# Designing a minibinder against dynein light chain

An exposed β-strand edge poses a particular chemical problem: its backbone needs hydrogen-bond partners in the proper register, while the side chains around it need a match in shape and charge. This site on dynein light chain from Spirotrichea combines such strands with a hydrophobic patch and a helix bearing both acids and lysines. All structures and outcomes here come from computation, not measurement.

Target sequence: MSSSDEEVKEIPLPKNRIRFSDMPKHFQDKAIRLIESASQKHKLDKDLATDIKLTLDKDPILADECGGWHVIVGKSFASAITYQTKAVLFFDLLEGTNKTFLIFKTQ

Starting minibinder, 79 residues: MSVTIAIATEDVSIVLDYQNLESADGKGSSGISFDFDDFAELAEKAKSLSKDELKKAAEEIGKKIASENDATVDVTVED

Here is the predicted structure of the unmutated complex.
Amino acid sequence: MSSSDEEVKEIPLPKNRIRFSDMPKHFQDKAIRLIESASQKHKLDKDLATDIKLTLDKDPILADECGGWHVIVGKSFASAITYQTKAVLFFDLLEGTNKTFLIFKTQ
Amino acid sequence: MSVTIAIATEDVSIVLDYQNLESADGKGSSGISFDFDDFAELAEKAKSLSKDELKKAAEEIGKKIASENDATVDVTVED
């Protein structure tokens, strides 16, 4: 007998490591879930970055009226962040191919 | 080692393909370090840059990163 369940209405949060974030947890987690979903659809980082940007820009919670998201995708990169942006999330996705993501919005 | 960094910004896709990391055989090297502030500044200016200006600026940032990491870079920019 399995008593499972977790009949969760939300997608489980993928394994991740935050390198830097200035976003509220709710927004951060939503971005991570969307990015993981996109990562399953694309093998080339170029196509993945584009899909992430379009997905974030369409999202009713993560989008806003001015400016859009900018997305950096790669494997094994690091960066210092001292520039003030409207929002930034820098993290590793610890599932699949261990890609690193840096998404941000400017003013 | 070869590292690709893909950037999606302002209707433009930028790919920085760093090479010679494998040739340099930096077993102690685990990737590419770069200054995010350069890309953040670029993204803020992108609204007022032409596509050619944006490409040139991205190429300059890519070459700076390549020099700092003892690598070579191939930069592709597509609209």
């Amino acid at each position: 007998m399995s008593s499972s369940d977790e009949e969760v209405k939300e997608i489980p949060l993928p394994k991740n490591r935050i390198r830097f974030s200035d976003m509220p947890k709710h927004f951060q987690d939503k971005a991570i879930r969307l990015i993981e979903s996109a990562s399953q659809k694309h093998k080339l980082d170029k196509d993945l970055a584009t899909d992430i940007k379009l997905t974030l820009d369409k999202d009713p919670i993560l989008a806003d009226e001015c400016g859009g998201w900018h997305v950096i995708v790669g494997k094994s990169f690091a960066s210092a962040i001292t520039y003030q942006t409207k929002a930034v999330l820098f993290f590793d996705l610890l599932e699949g191919t261990n890609k690193t993501f840096l998404i941000f919005k400017t003013q | 080692m070869s590292v690709t960094i893909a950037i999606a910004t302002e209707d433009v896709s930028i790919v920085l393909d760093y090479q010679n990391l494998e040739s340099a055989d930096g077993k102690g090297s685990s990737g590419i370090s770069f200054d995010f502030d350069d890309f953040a500044e670029l993204a803020e200016k992108a609204k007022s840059l032409s596509k050619d200006e944006l490409k040139k600026a991205a190429e300059e940032i890519g070459k700076k990163i390549a020099s700092e990491n003892d690598a070579t870079v191939d930069v592709t920019v597509e609209d």

In the starting model, the binder's first strand pairs with target Val71 and Val73, and its third strand with target Ser76 and Ala78. Its first helix lies against target Tyr83 and Phe104. Each trial makes one replacement in the parent, the best design up to that point.

1. Changing binder alanine 6 to serine makes the modelled interface deteriorate sharply. In the first strand, Ala6 rests against target Asp45 and shares a backbone hydrogen bond with target Val73. The serine variant cannot be placed reliably, so its contacts are unknown. A hydroxyl may be costly to bury here without a partner. The parent keeps alanine.

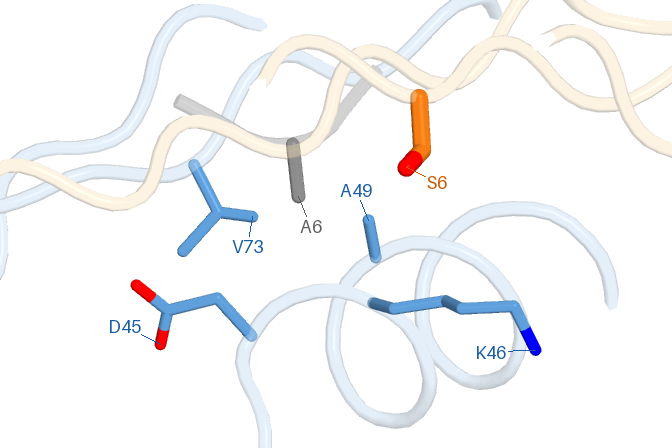
Binder alanine 6 (gray) to serine (orange), overlaid on the parent's pose, with target Asp45, Lys46, Ala49 and Val73 in blue. The close-ups each come from a single predicted structure, whose polar contacts are dashed; the text counts only contacts that most of the models share.

2. Binder phenylalanine 39 to leucine ranks far lower and is dropped. Either side chain reaches from the first helix to target Ile72. With leucine, however, binder Thr9 and Glu10 lose their contacts with target His70, while binder Glu78 settles against target Lys46. The smaller side chain may shift how the binder sits, even though its own hydrophobic contact survives.

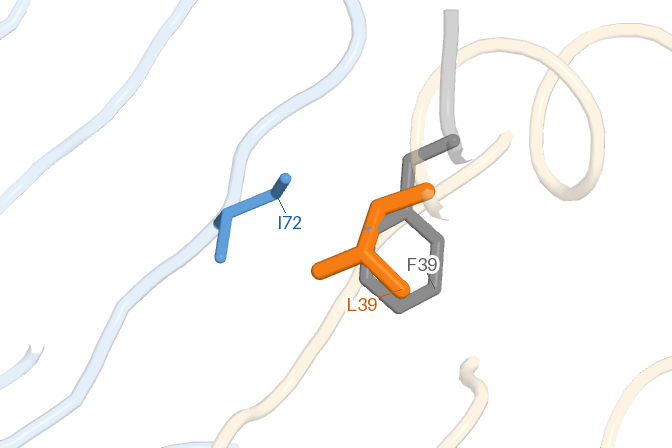
Binder phenylalanine 39 to leucine, beside target Ile72.

3. With binder threonine 9 changed to glycine, the design comes out far behind in the prediction. Thr9, in the loop after the first strand, lies against target His70 and hydrogen-bonds to it. The variant has no dependable docked structure. Glycine removes the side chain and loosens the backbone, and either effect could matter. Threonine stays.

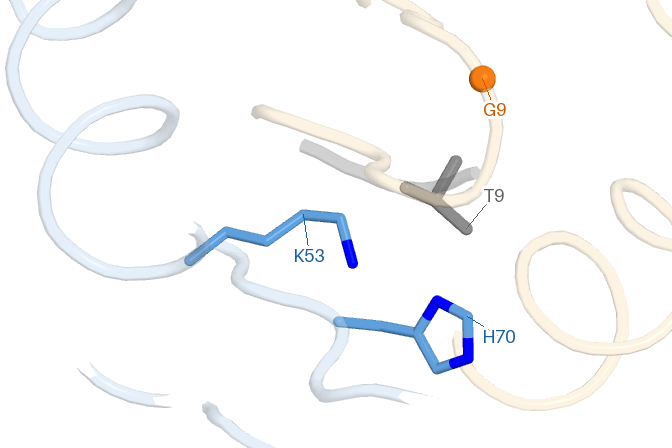
Binder threonine 9 to glycine, overlaid on the parent's pose, with target Lys53 and His70.

4. Binder valine 15 to tyrosine is predicted to impair binding severely. From the second strand, Val15 touches target Lys46, whose long hydrocarbon stem can suit a compact nonpolar neighbour. Tyrosine leaves the binder's position uncertain, perhaps because its ring is too large for the space. The parent is unchanged.

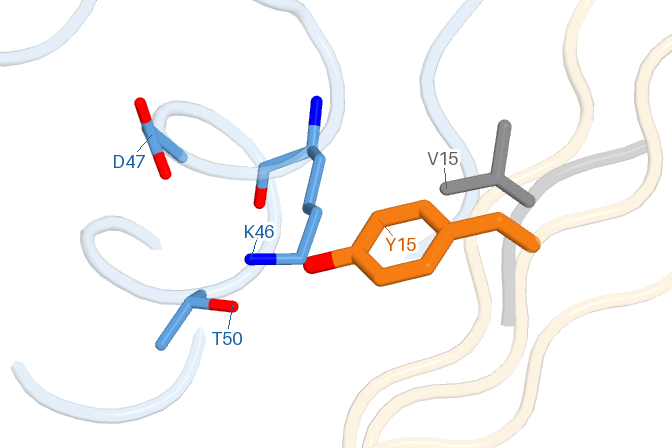
Binder valine 15 to tyrosine, superimposed on the parent's pose, with target Lys46, Asp47 and Thr50.

5. The replacement of binder alanine 6 with isoleucine ranks much lower and is discarded. Where alanine fits against target Asp45, isoleucine yields no trustworthy arrangement. Its branched side chain could hold the strands apart and disturb the backbone hydrogen bond to target Val73.

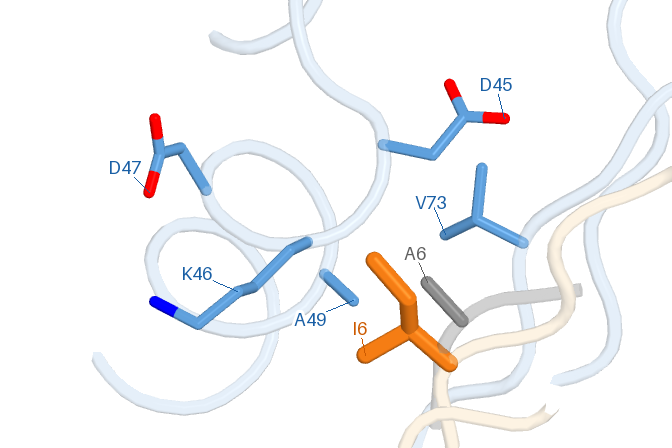
Binder alanine 6 to isoleucine, overlaid on the parent's pose, with target Asp45, Lys46, Asp47, Ala49 and Val73.

6. Binder glutamate 44 to valine is expected to reduce affinity greatly. In the parent's first helix, Glu44 hydrogen-bonds to target Tyr83 and lies against both that ring and target Thr106. The variant does not dock convincingly. Valine's side chain cannot form the hydrogen bond and is less suited to a helix, so the cost may involve both contact and fold. Glutamate remains.

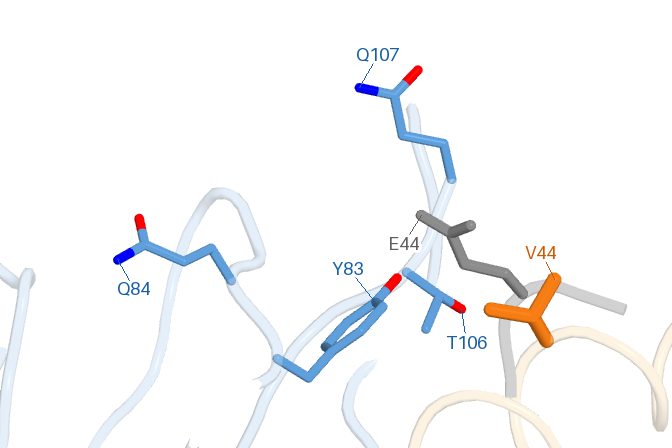
Binder glutamate 44 to valine, with target Tyr83, Gln84, Thr106 and Gln107.

7. On changing binder threonine 9 to aspartate, the modelled interface deteriorates badly. The complex is too uncertain to show whether anything replaces threonine's contacts with target His70. Aspartate is polar but, like glycine, lacks threonine's hydroxyl and methyl groups, which suggests that this loop needs more than polarity. The replacement is not kept.

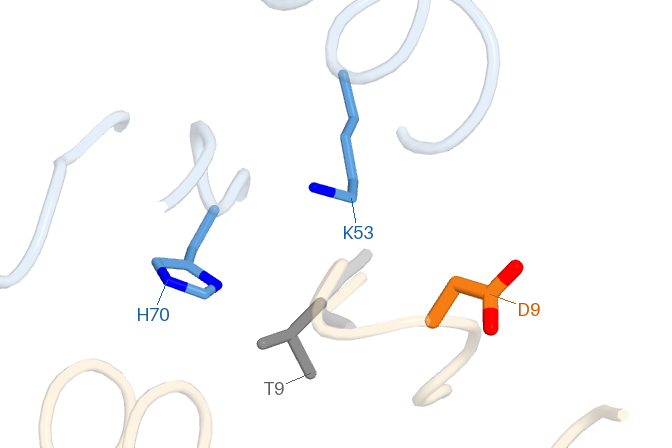
Binder threonine 9 to aspartate, superimposed on the parent's pose, with target Lys53 and His70.

8. Binder alanine 8 to tyrosine falls far behind the parent in the prediction and is set aside. Ala8 pairs its backbone with target Val71 and tucks its methyl group against Ala49 and Lys53 of the target helix. No reliable placement emerges with tyrosine, probably because an aromatic ring cannot fit there while the strands stay paired.

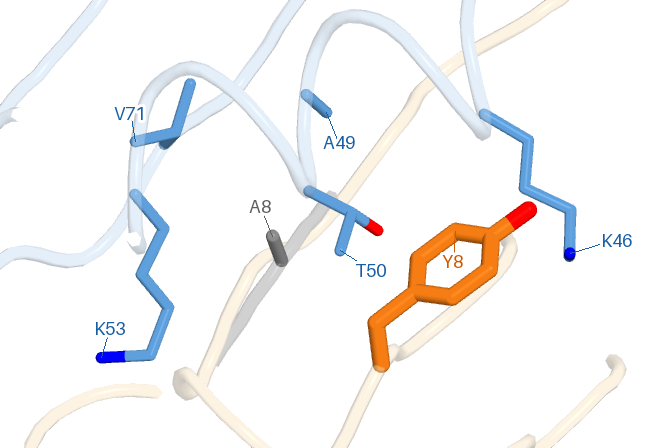
Binder alanine 8 to tyrosine, overlaid on the parent's pose, with target Lys46, Ala49, Thr50, Lys53 and Val71.

9. Changing binder alanine 6 to phenylalanine is predicted to impair binding heavily. Alanine's contacts with target Asp45 and Val73 give way to an unresolved binding mode. Serine, isoleucine and phenylalanine differ in chemistry but are all larger than alanine, so limited room is the simplest shared explanation. Ala6 is retained.

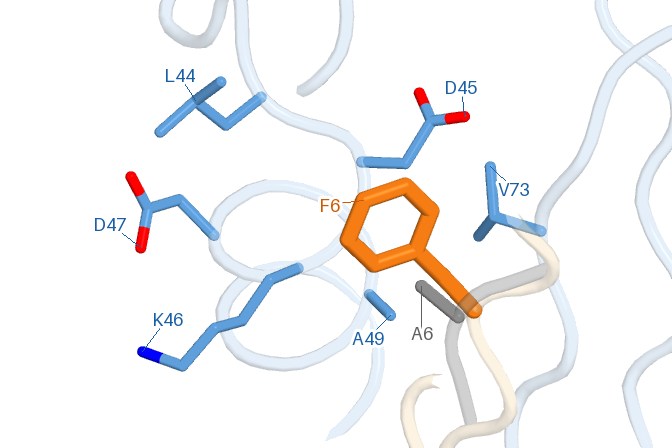
Binder alanine 6 to phenylalanine, overlaid on the parent's pose, with target Leu44, Asp45, Lys46, Asp47, Ala49 and Val73.

10. Binder aspartate 11 to glutamate ranks far lower. This loop residue only grazes target Lys53 in the parent, yet lengthening it by one methylene group, with the same charge, leaves no credible complex. The contacts do not explain the result. The parent keeps aspartate.

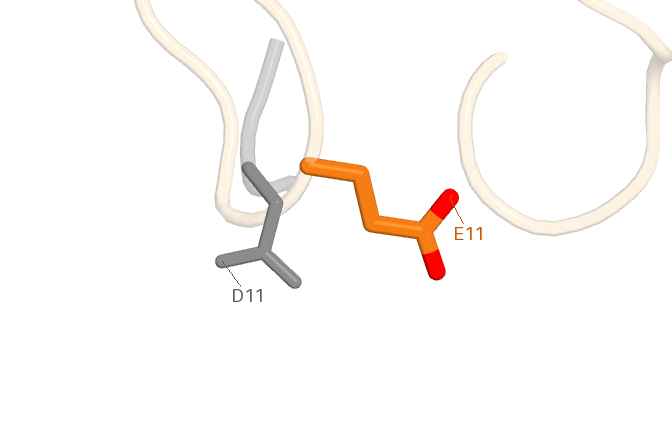
Binder aspartate 11 to glutamate, with no target residue near enough to draw.

11. With binder glutamate 41 changed to tryptophan, the prediction is about level with the parent. Glu41, in the first helix, leans on target Tyr83, whereas tryptophan finds no consistent partner. Binder Ser13 gains a hydrogen bond to target Thr50, and binder Phe36 and Glu78 gain packing against target Tyr83 and Lys46, respectively. Meanwhile, binder Thr9 loses target His70 and binder Phe34 loses target Ile72. These changes may cancel out, and the parent stands.

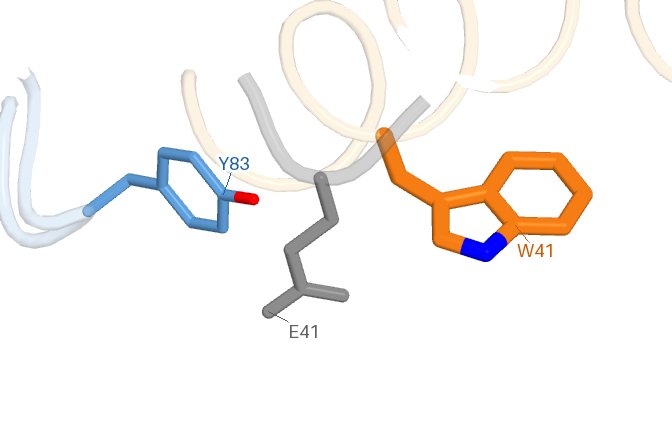
Binder glutamate 41 to tryptophan, with target Tyr83.

12. Binder valine 3 to glutamate is expected to enhance affinity. Both residues, in the first strand, only brush target Lys75, although glutamate may feel its positive charge at a distance. Elsewhere, binder Ile5 now meets target Phe77, and binder Glu10 leaves target His70 for a salt bridge with target Lys53, near the like charge of target Asp57. Binder Thr9 loses its hydrogen bond to target His70, and binder Phe36 its contact with target Thr85. The benefit may therefore come partly from an adjusted fit. This variant becomes the parent.

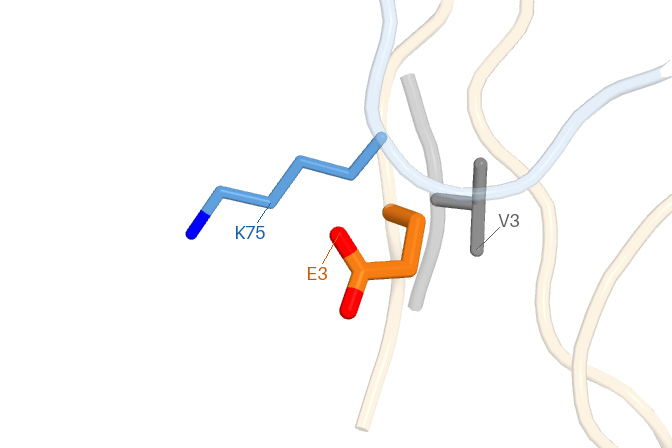
Binder valine 3 to glutamate, with target Lys75.

13. Changing binder phenylalanine 34 to methionine leaves the ranking essentially unchanged. Methionine preserves this third-strand position's packing against target Ile72 and Phe77 and its backbone hydrogen bonds to target Ala78 and Ser79, but loses the packing on Ser79 and the backbone bond to target Ala80. The newly acquired contacts of binder Ile5 and Glu10 disappear, while binder Thr9 regains its bond to target His70 and binder Phe36 picks up target Thr85 and Leu102. A flexible hydrophobic chain seems able to stand in for the ring, but Phe34 stays.

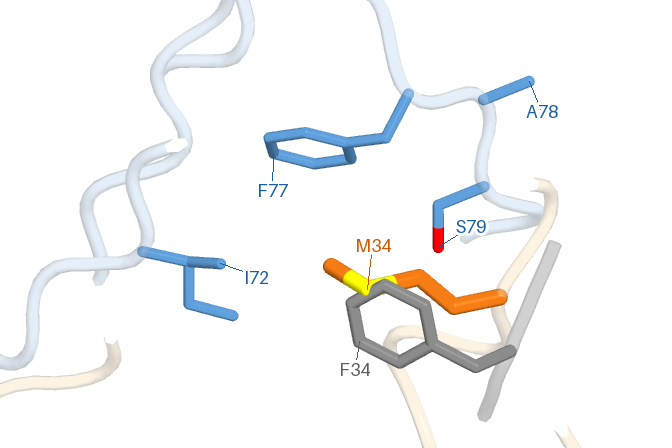
Binder phenylalanine 34 to methionine, with target Ile72, Phe77, Ala78 and Ser79.

14. Binder glutamate 3 to phenylalanine makes the modelled interface deteriorate steeply. Glutamate has only a glancing contact with target Lys75, and the variant cannot be positioned with any certainty. Loss of charge alone is an unlikely cause, since the design with valine docks, so the ring's bulk may be responsible. Glu3 is carried forward.

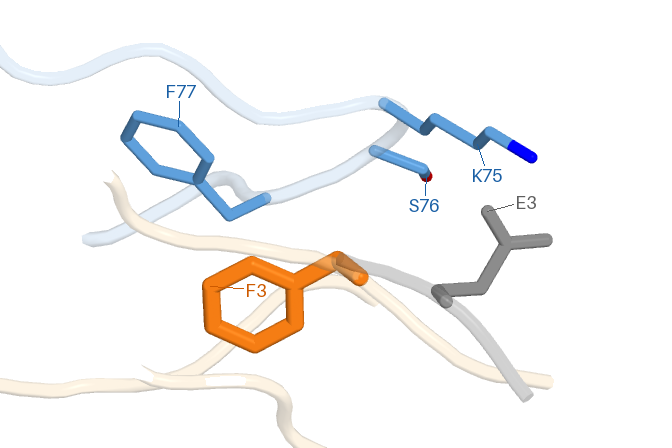
Binder glutamate 3 to phenylalanine, with target Lys75, Ser76 and Phe77.

15. Predicted binding hardly moves when binder glycine 31 is changed to threonine. Glycine, in the loop before the third strand, scarcely reaches target Ser76. Threonine hydrogen-bonds to that serine and rests against target Phe77 and Ala78. The added contacts may be offset by loop strain or the cost of shedding water. The parent retains glycine.

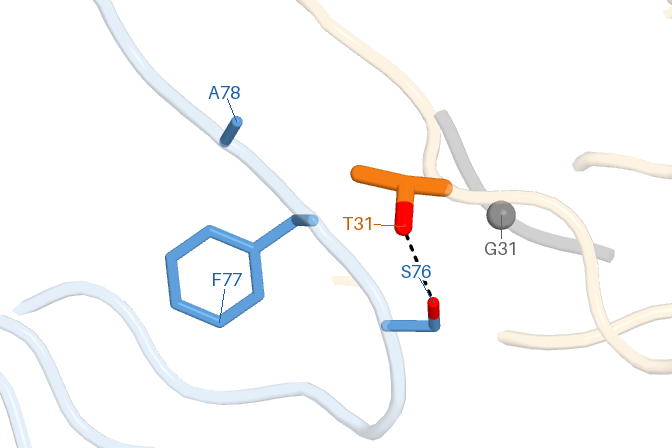
Binder glycine 31 to threonine, with target Ser76, Phe77 and Ala78.

16. Binder glutamate 10 to aspartate comes out ahead in the prediction. Both acids form a salt bridge from this loop to target Lys53, and both lie near target Asp57, so the contacts alone do not account for the gain. The shorter side chain may give up less freedom in forming the bridge. The replacement is kept.

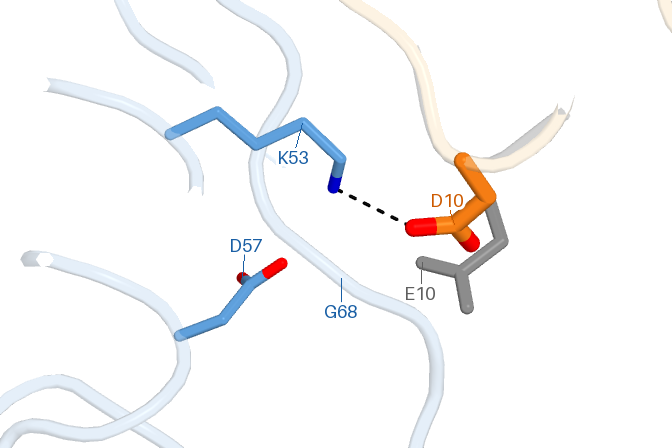
Binder glutamate 10 to aspartate, with target Lys53, Asp57 and Gly68.

The best design overall carries valine 3 to glutamate and glutamate 10 to aspartate. It ranks higher than the starting design, and its interface is predicted with confidence.

Final sequence: MSETIAIATDDVSIVLDYQNLESADGKGSSGISFDFDDFAELAEKAKSLSKDELKKAAEEIGKKIASENDATVDVTVED

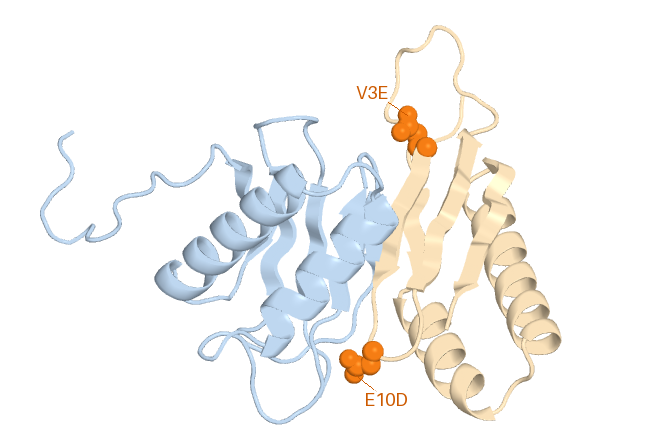
The final complex, with the target in pale blue, the binder in pale orange, and binder Glu3 and Asp10 as orange spheres.

Against this target, the predictions favor paired strands with small side chains facing the target helix. Binder Ala6 and Ala8 bond through their backbones to target Val73 and Val71, and compact binder Val15 sits against target Lys46. Binder Ile32, Phe34 and Phe36 add backbone bonds along the stretch from target Ser76 to Ala80. Between them, binder Ile5, Ile7, Phe34 and Phe36 cover the hydrophobic surface of target Ile72, Phe77, Ile81 and Phe104, with methionine tolerated at binder position 34.

At the rim, the predictions favor acids near the target's lysines: binder Glu3 near Lys75, binder Asp10 paired with Lys53, and binder Glu78 paired with Lys46. They disfavor enlarging binder positions 6, 8 and 15 or placing phenylalanine at position 3. They also favor keeping binder Thr9, Asp11, Phe39 and Glu44. These are not among the final model's main contacts, yet every replacement tried there in the starting design carries a large predicted cost.